Interface edits in a minibinder against a Neisseriaceae Knr4/Smi1-like domain-containing protein

Target, a Knr4/Smi1-like domain-containing protein from Neisseriaceae: MFYLWKNKLGFHLPDSYEEFLSCVKEEDGLDYYDDFGNGGYFYGYKNLLERNATYDVQKNAPDYFLIGQDGDLGFFIHKKGYDDAIYALDLGALGSAKMHHIADNMADLLTKILSNEDENWDLFDDED

Starting design, a minibinder of 63 residues: PSEEGKKKLEEKIEKAKKEGEDDAVVVVTREGRTFLLSGSMPDFAMLLPFLLPPVVKEVIPVN

Backbone model:
């Protein structure tokens, strides 16, 4: 199921994100909640295309692909990069602001979520 | 961490216990932080101490 979906996607997933996505079963994805009052969600592979369509990501940020969110803050991978980098941008700013590099790979992102206060998430709302 | 954030997290853990969720886990970090992870991924979450050993101390199923 996952391999068939991946083969039809039309671009290569970053290695670290692909490994993560293969471990998250089906439609439900991964919800996380921390002790700072923050929470987020990474989509399961069956929901990725629908979530990208809902936020019109292909039109507003065609080089990026939405993989999760924390409230209005979206998490993205770069379609044309051969790196594992993870990016963030307020979903309301798609098409009008630049993506912010927030992690070197999926493991680094999870490390930051589990280690850091989410102070940087609020700083991405309207900043360039 | 904030007192409001800790209270909100504890409420979510208690809700998961009451609803009998078998795919929810508590992640404890080496710095003493607590997270609730839920979804259809208990196998992934149980790997976190091995994937992120400097950060993750243990993973405890809610139920």
């Amino acid at each position: 199921m996952f391999y068939l979906w991946k083969n039809k996607l039309g671009f290569h997933l970053p290695d670290s994100y692909e490994e993560f996505l293969s471990c998250v079963k089906e439609e439900d994805g991964l919800d996380y909640y921390d002790d700072f009052g923050n929470g987020g969600y990474f989509y399961g592979y069956k929901n990725l295309l629908e979530r990208n369509a809902t936020y019109d990501v292909q039109k507003n940020a065609p080089d990026y692909f939405l993989i999760g969110q924390d409230g209005d803050l979206g998490f993205f991978i770069h379609k044309k990069g051969y790196d594992d980098a993870i990016y963030a941008l307020d979903l309301g700013a798609l098409g009008s602001a630049k993506m912010h590099h927030i992690a070197d790979n999926m493991a680094d992102l999870l490390t930051k979520i589990l280690s850091n206060e989410d102070e940087n998430w609020d700083l991405f709302d309207d900043e360039d | 961490p904030s007192e409001e954030g800790k209270k909100k997290l504890e409420e979510k853990i208690e809700k998961a216990k009451k609803e009998g969720e078998d795919d929810a886990v508590v992640v404890v970090t080496r710095e003493g932080r607590t997270f609730l992870l839920s979804g259809s991924m208990p196998d992934f979450a149980m790997l976190l101490p091995f994937l992120l050993p400097p950060v993750v101390k243990e993973v405890i199923p809610v139920n």

The site centres on a target strand running from Leu30 to Asp34, followed by a loop bearing Asp35 and Phe36. This stretch mixes acidic and aromatic side chains. Beside it lie target helices carrying Phe20, Cys23, Leu110, Ile113 and Leu114. The binder starts with its second strand paired against the target strand through backbone hydrogen bonds. All structures and effects on binding described here come from computation, not experiment.

Trial 1 introduces Ser2→Gly + Thr29→Phe; relative to the starting design, predicted binding deteriorates sharply. Before the edits, binder Ser2 in the N-terminal loop makes a backbone hydrogen bond with target Asp35, and Thr29 in the first strand rests against target Leu114. The edited binder cannot be placed reliably. Glycine may loosen the terminus, or phenylalanine may crowd the leucine, but the two effects cannot be separated. Neither edit is kept.

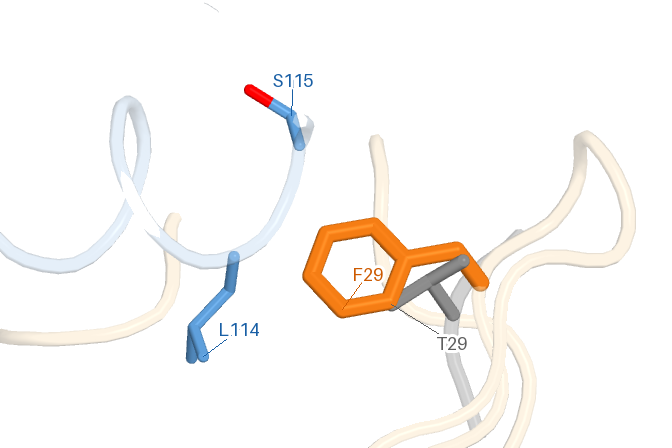
Binder Thr29→Phe beside target Leu114 and Ser115, with the old side chain in gray, the new one in orange and target residues in blue. Each close-up shows one of several predicted models, with close polar atoms joined by dashes; the description keeps to bonds found in a majority of the models.

In trial 2, Glu31→Lys + Thr34→Tyr makes little difference to modelled binding. Binder loop residue 31 gives up only a glancing contact with target Ser115. Position 34, in the second strand, bonds to target Asp35 through its backbone, which tyrosine does just as threonine did. Binder Arg33 gains a salt bridge with target Asp34, without evident net benefit. The starting design stays.

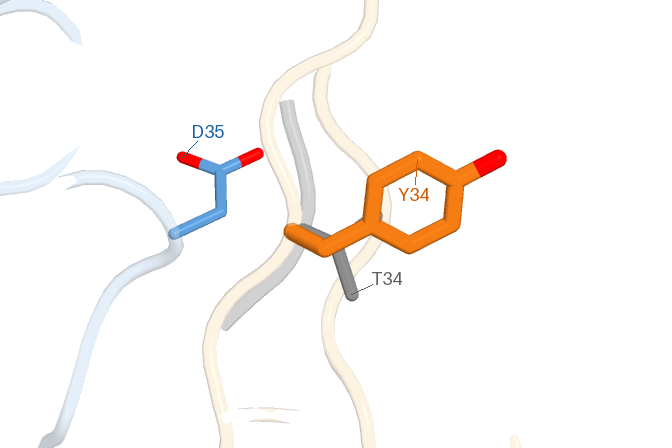
Binder Thr34→Tyr beside target Asp35.

With Ser38→Arg + Phe44→Tyr in trial 3, predicted binding improves. In the binder's second strand, Arg38 keeps the backbone hydrogen bond to target Asp31 and adds a salt bridge to it. In the second helix, Tyr44 retains the contact with target Cys23 and also reaches target Phe20. Elsewhere, binder Lys6 gains a backbone bond with target Asp35. Charge pairing and broader aromatic packing are both plausible causes, and both edits are carried forward.

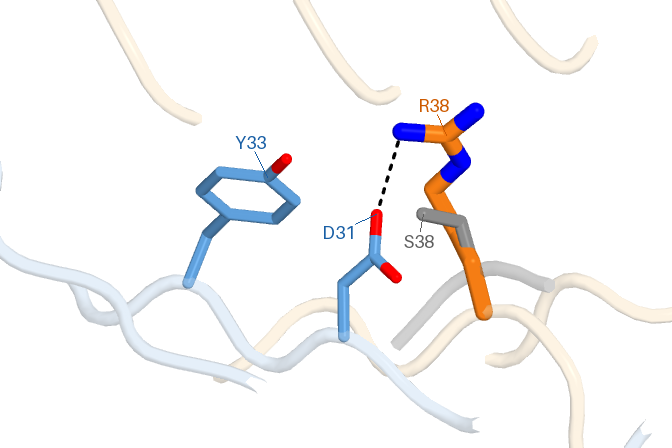
Binder Ser38→Arg with target Asp31 and Tyr33.

Trial 4, Lys12→Gly + Glu31→Leu, is expected to be highly detrimental to binding relative to the best design so far. Lys12, in the binder's first helix, lies against target Tyr33; glycine loses that contact and also tends to destabilize helices. Binder Leu31 only grazes target Glu117, so its hydrophobic surface finds little use. The contacts of binder Lys6 with target Asp35 and binder Thr29 with target Leu114 also disappear. The pair is dropped.

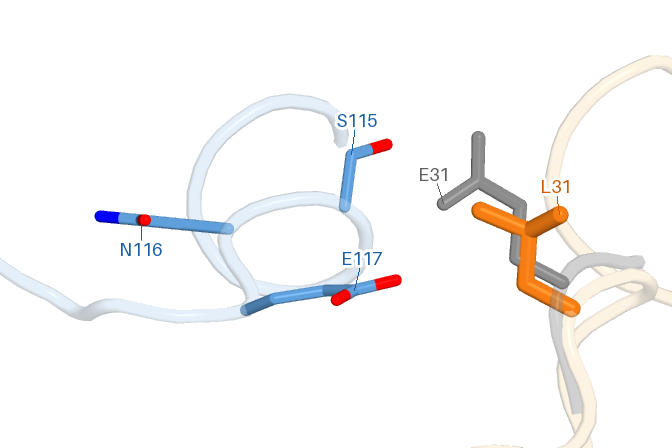
Binder Glu31→Leu with target Ser115, Asn116 and Glu117.

Trial 5 introduces Val27→Asp + Arg33→Gln; computed binding deteriorates greatly. In the best design so far, Arg33 of the second strand forms salt bridges with target Asp34 and Asp35, lies against target Phe36 and hydrogen-bonds to target Asn116. Glutamine cannot supply that charge. In the binder's first strand, aspartate puts a carboxylate where valine sat near hydrophobic target Leu114. Either could explain why no dependable complex emerges, and both are discarded.

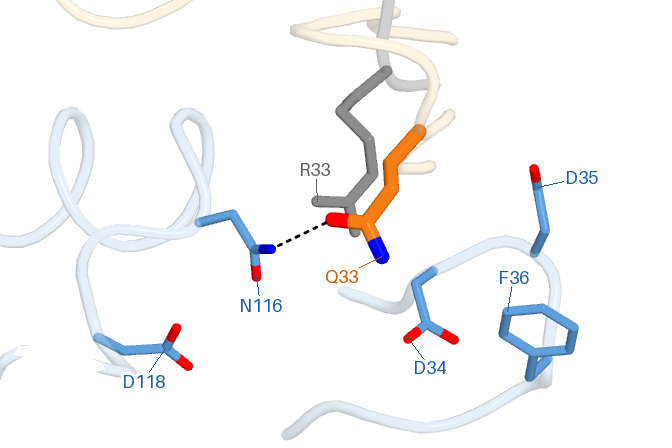
Binder Arg33→Gln with target Asp34, Asp35, Phe36 and Asn116.

In trial 6, Arg33→Glu + Phe35→Tyr is a large loss for predicted binding. The binder's position becomes uncertain, so only the old contacts offer clues. Glutamate at binder position 33 would face the target aspartates that arginine attracted. Binder Phe35, on the same strand, sits against target Asp34, Ile113 and Leu114, where an added hydroxyl could be costly to bury. The edits are not retained.

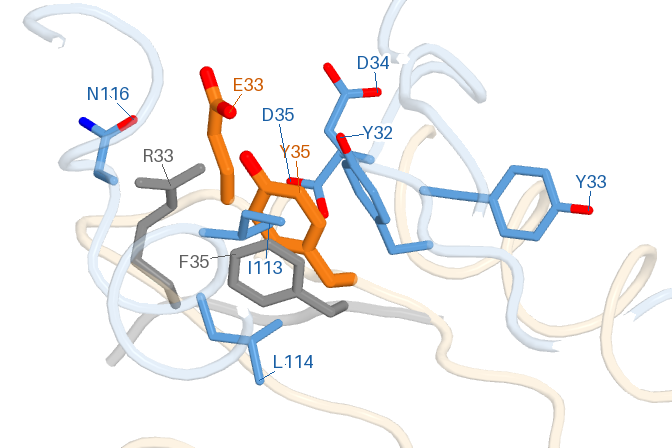
Binder Arg33→Glu + Phe35→Tyr with target residues including Asp34, Asp35, Ile113 and Leu114.

As for Arg33→Val + Leu36→Val in trial 7, modelled binding suffers severely. Valine generally suits strands, but it cannot reproduce the salt bridges of binder Arg33, and it has less reach than binder Leu36 toward target Tyr33. Again no reliable arrangement is found, and the pair is set aside. The three Arg33 replacements share this result, which suggests that the arginine matters, although each comes with a second edit.

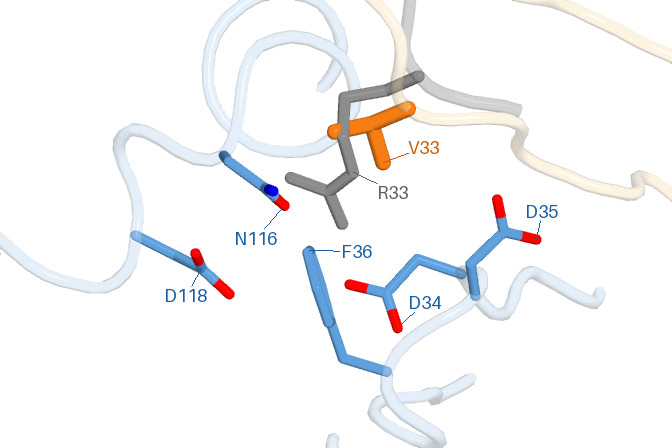
Binder Arg33→Val with target Asp34, Asp35, Phe36 and Asn116.

Trial 8, Lys12→Glu + Leu36→Met, is predicted to be detrimental to binding. Both binder positions still touch target Tyr33, and Met36 keeps its backbone bond to that residue. Binder Arg38 gains a hydrogen bond to the same tyrosine, while binder Lys6 loses its bond to target Asp35. These shifts do not clearly explain the decline, though a new negative charge may sit poorly near the acidic target strand. Neither edit is adopted.

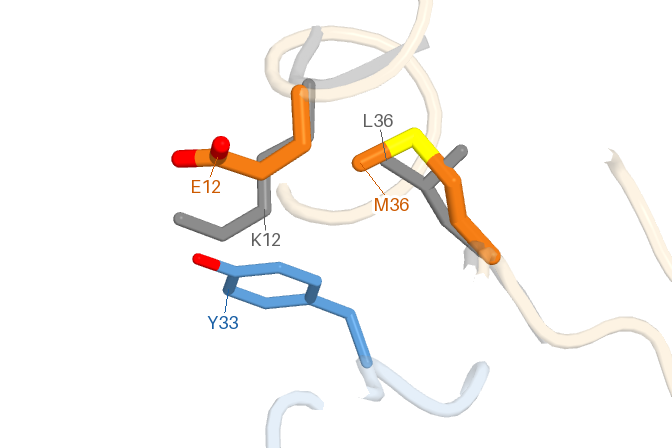
Binder Lys12→Glu + Leu36→Met beside target Tyr33.

Trial 9 brings Leu9→Phe + Leu37→Ala; against the best design so far, predicted binding falls steeply. Binder Leu9, in the first helix, fits against target Tyr33 and Asp35, and binder Leu37, in the second strand, meets target Tyr32. The variant has no trustworthy placement. A rigid ring may overfill the first site, or alanine may leave a gap at the second. Both leucines remain.

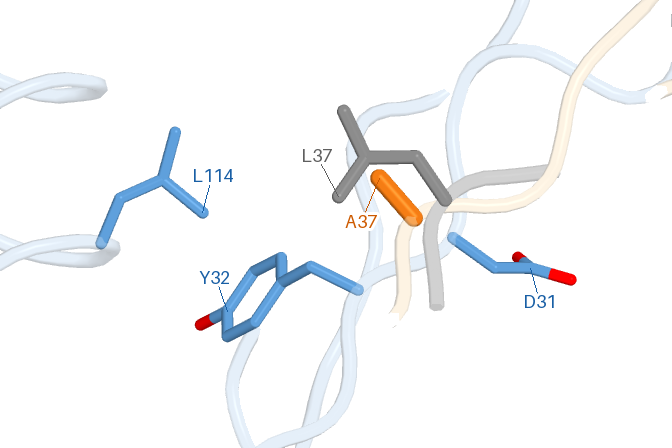
Binder Leu37→Ala with target Asp31, Tyr32 and Leu114.

In trial 10, Asp23→Glu + Tyr44→Ser is a loss for computed binding. Binder loop residue 23 keeps its salt bridge with target Lys25 as either acid. Ser44, however, no longer reaches target Phe20 and Cys23, and binder Met41 loses a backbone bond to that cysteine. Removal of the aromatic ring is therefore the likelier cause, though it is not isolated. The edits are dropped.

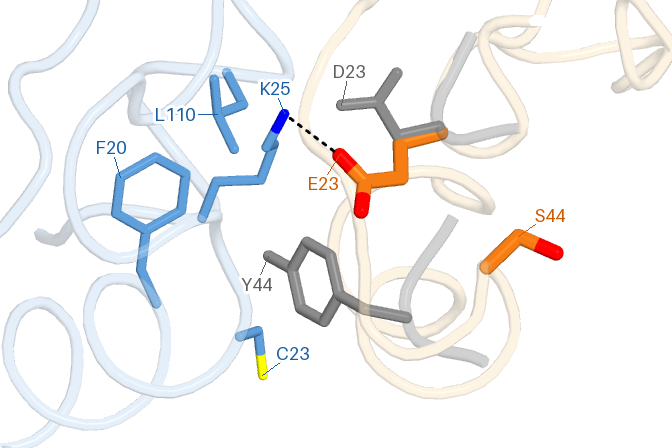
Binder Asp23→Glu + Tyr44→Ser with target Phe20, Cys23, Lys25 and Leu110.

With Gly5→Ser + Thr34→Ile in trial 11, predicted binding improves. Gly5 in the binder's first helix only skims the target, whereas serine hydrogen-bonds to the backbone of target Asp35 and meets target Phe36. Binder Ile34, a good strand former, preserves the backbone pairing with Asp35 and adds packing against it. These gains appear to outweigh the backbone bonds to Asp35 lost by binder Ser2 and Lys6. Both edits join the best design so far.

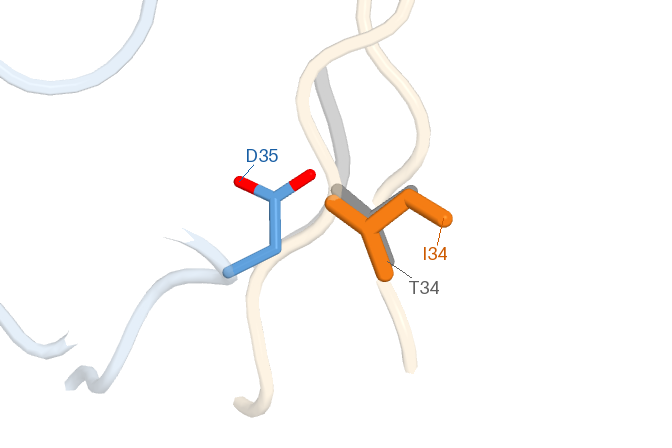
Binder Thr34→Ile beside target Asp35.

Trial 12, Glu31→Gln + Leu36→Phe, is expected to weaken binding. Binder residue 31 stays at the fringe, near target Ser115. Binder Phe36 keeps the backbone bond with target Tyr33, but its larger ring adds no steady packing. Binder Arg38 even gains a salt bridge with target Asp28, so the contacts do not account for the result. The pair is not kept.

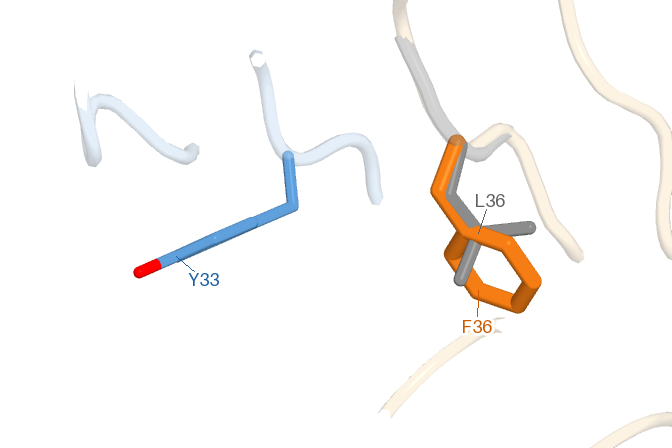
Binder Leu36→Phe beside target Tyr33.

Trial 13 introduces Asp23→Asn + Ser40→Met; relative to the best design so far, modelled binding improves. Binder Ser40, in the loop after the second strand, makes only marginal contact, while methionine settles against target Leu30. A long, flexible, nonpolar side chain plausibly suits that leucine. Binder Asn23 eases away from target Lys25, and binder Tyr44 gains contact with target Glu19. The methionine is the more obvious explanation, but the edits arrive together and are carried forward together.

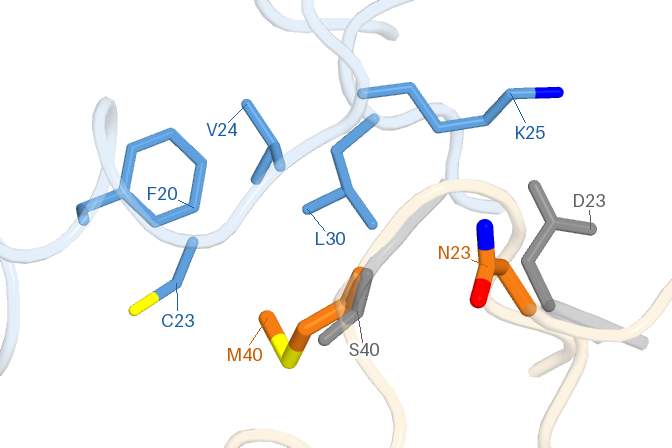
Binder Asp23→Asn + Ser40→Met with target Phe20, Cys23, Val24, Lys25 and Leu30.

In trial 14, Leu9→Thr + Lys12→Gln is a major loss for predicted binding. Binder Thr9 gives up target Tyr33 and scarcely reaches target Asp35, while Gln12 only brushes the tyrosine. Binder Ile34 also loses its packing against Asp35. The shorter, polar side chains seem unable to span the distance from the first helix to the target strand. Both edits are rejected.

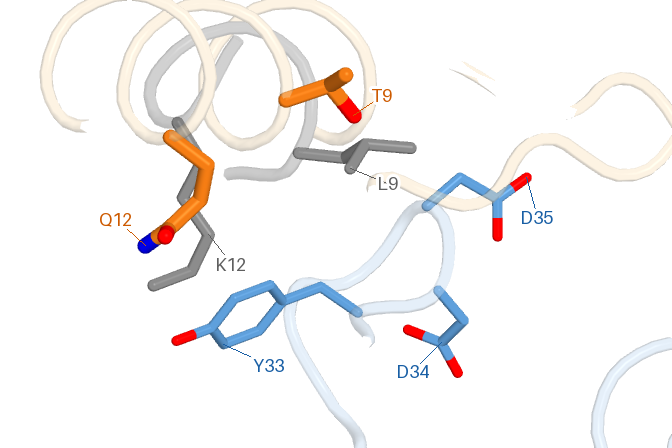
Binder Leu9→Thr + Lys12→Gln with target Tyr33, Asp34 and Asp35.

As for Asn23→Glu + Phe35→Ile in trial 15, computed binding is essentially unaffected. Binder Glu23 restores packing against target Lys25. Binder Ile35 holds target Asp34 and Leu114 but loses Ile113, and binder Leu37 loses contact with target Leu30. Position 35 may tolerate another hydrophobic residue, or a gain and a loss may cancel. The best design so far is unchanged.

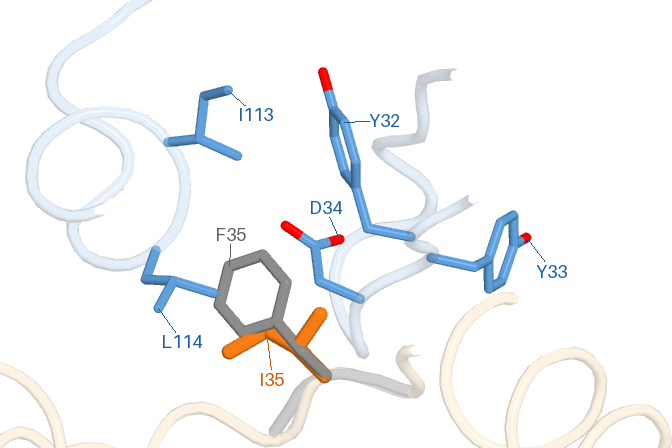
Binder Phe35→Ile with target residues including Asp34, Ile113 and Leu114.

Trial 16, Leu36→Ala + Arg38→Gln, is predicted to harm binding. Both binder positions keep their backbone bonds to the target strand, but Gln38 loses the salt bridge and packing with target Asp31. Binder Lys12 picks up a salt bridge to that aspartate, apparently without making up the difference. This agrees with trial 3 in pointing to arginine at 38, although the smaller side chain at 36 may contribute. Neither edit is retained.

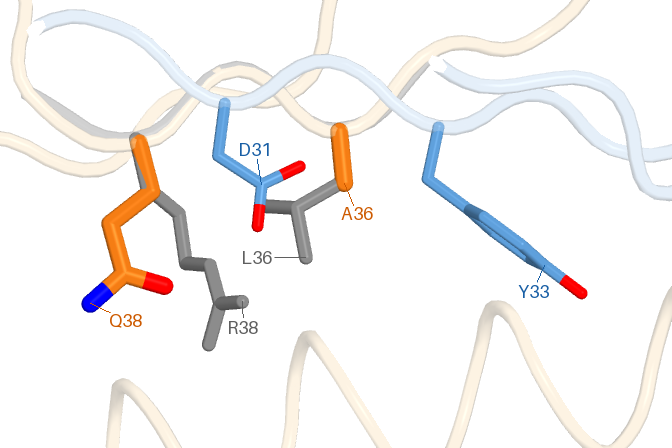
Binder Leu36→Ala + Arg38→Gln with target Asp31 and Tyr33.

Trial 17 brings Ser5→Met + Gly39→Tyr; predicted binding deteriorates sharply. Binder Met5 loses the serine's contacts with target Asp35 and Phe36. In the loop after the second strand, Tyr39 loses the glycine's backbone bond to target Lys25. Binder Met40 forms new backbone bonds to target Lys25 and Gly29, while binder Pro1 loses its packing and Leu9 leaves target Tyr33. Added bulk at one or both positions may shift the binder along the site. The pair is discarded.

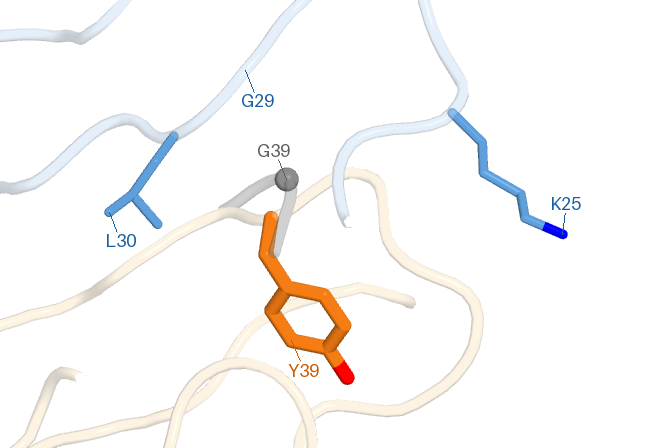
Binder Gly39→Tyr with target Lys25, Gly29 and Leu30.

In trial 18, Lys12→Arg + Val27→Glu is a large loss for modelled binding. Beforehand, binder Lys12 contacts target Tyr33 and binder Val27 contacts target Leu114; afterward, the binder cannot be positioned with confidence. Arginine conserves the charge at 12, so suspicion falls more on the acid at 27. As in trial 5, it could disturb a hydrophobic contact or the binder's own fold. The edits are not kept.

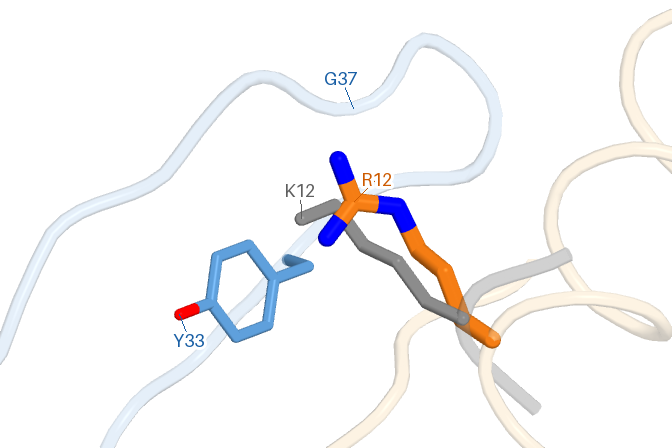
Binder Lys12→Arg with target Tyr33 and Gly37.

The overall best design comes from trial 13 and is predicted to bind far better than the start. It carries Gly5→Ser + Asp23→Asn + Thr34→Ile + Ser38→Arg + Ser40→Met + Phe44→Tyr, and its interface is modelled with confidence.

Final design: PSEESKKKLEEKIEKAKKEGEDNAVVVVTREGRIFLLRGMMPDYAMLLPFLLPPVVKEVIPVN

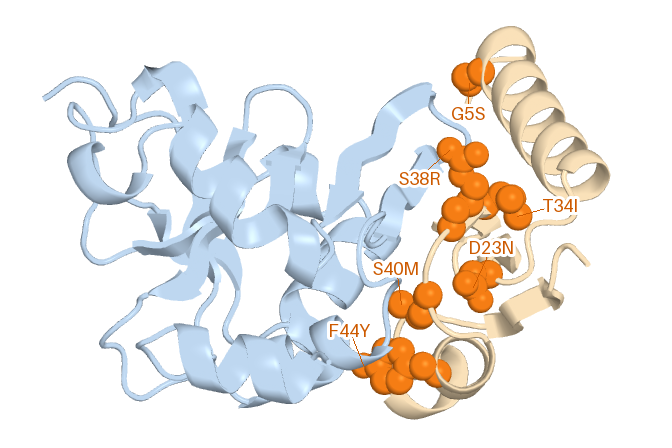
The whole final complex, with the target in pale blue, the binder in pale orange and side chains that differ from the start as orange spheres.

The predictions favor a binder that pairs its backbone at positions 34, 36 and 38 with target Asp35, Tyr33 and Asp31, and flanks this pairing with positive charge: Arg33 for target Asp34 and Asp35, and Arg38 for target Asp31. They favor hydrophobic support from binder Val27 and Phe35 at target Leu114, Leu37 at target Tyr32 and Met40 at target Leu30, with isoleucine at 34 and an aromatic ring at 44 near target Cys23. In the binder's first helix, they prefer a small hydrogen-bonding residue at 5, and Leu9 and Lys12 against target Tyr33.

On the binder, the predictions argue against removing either arginine, placing an acid at 27, shortening 9, 12, 37 or 44, replacing Leu36, and putting bulky side chains at 5, 29 or 39 or a ring at 9. Because every trial changes two residues, each single-position preference remains an inference.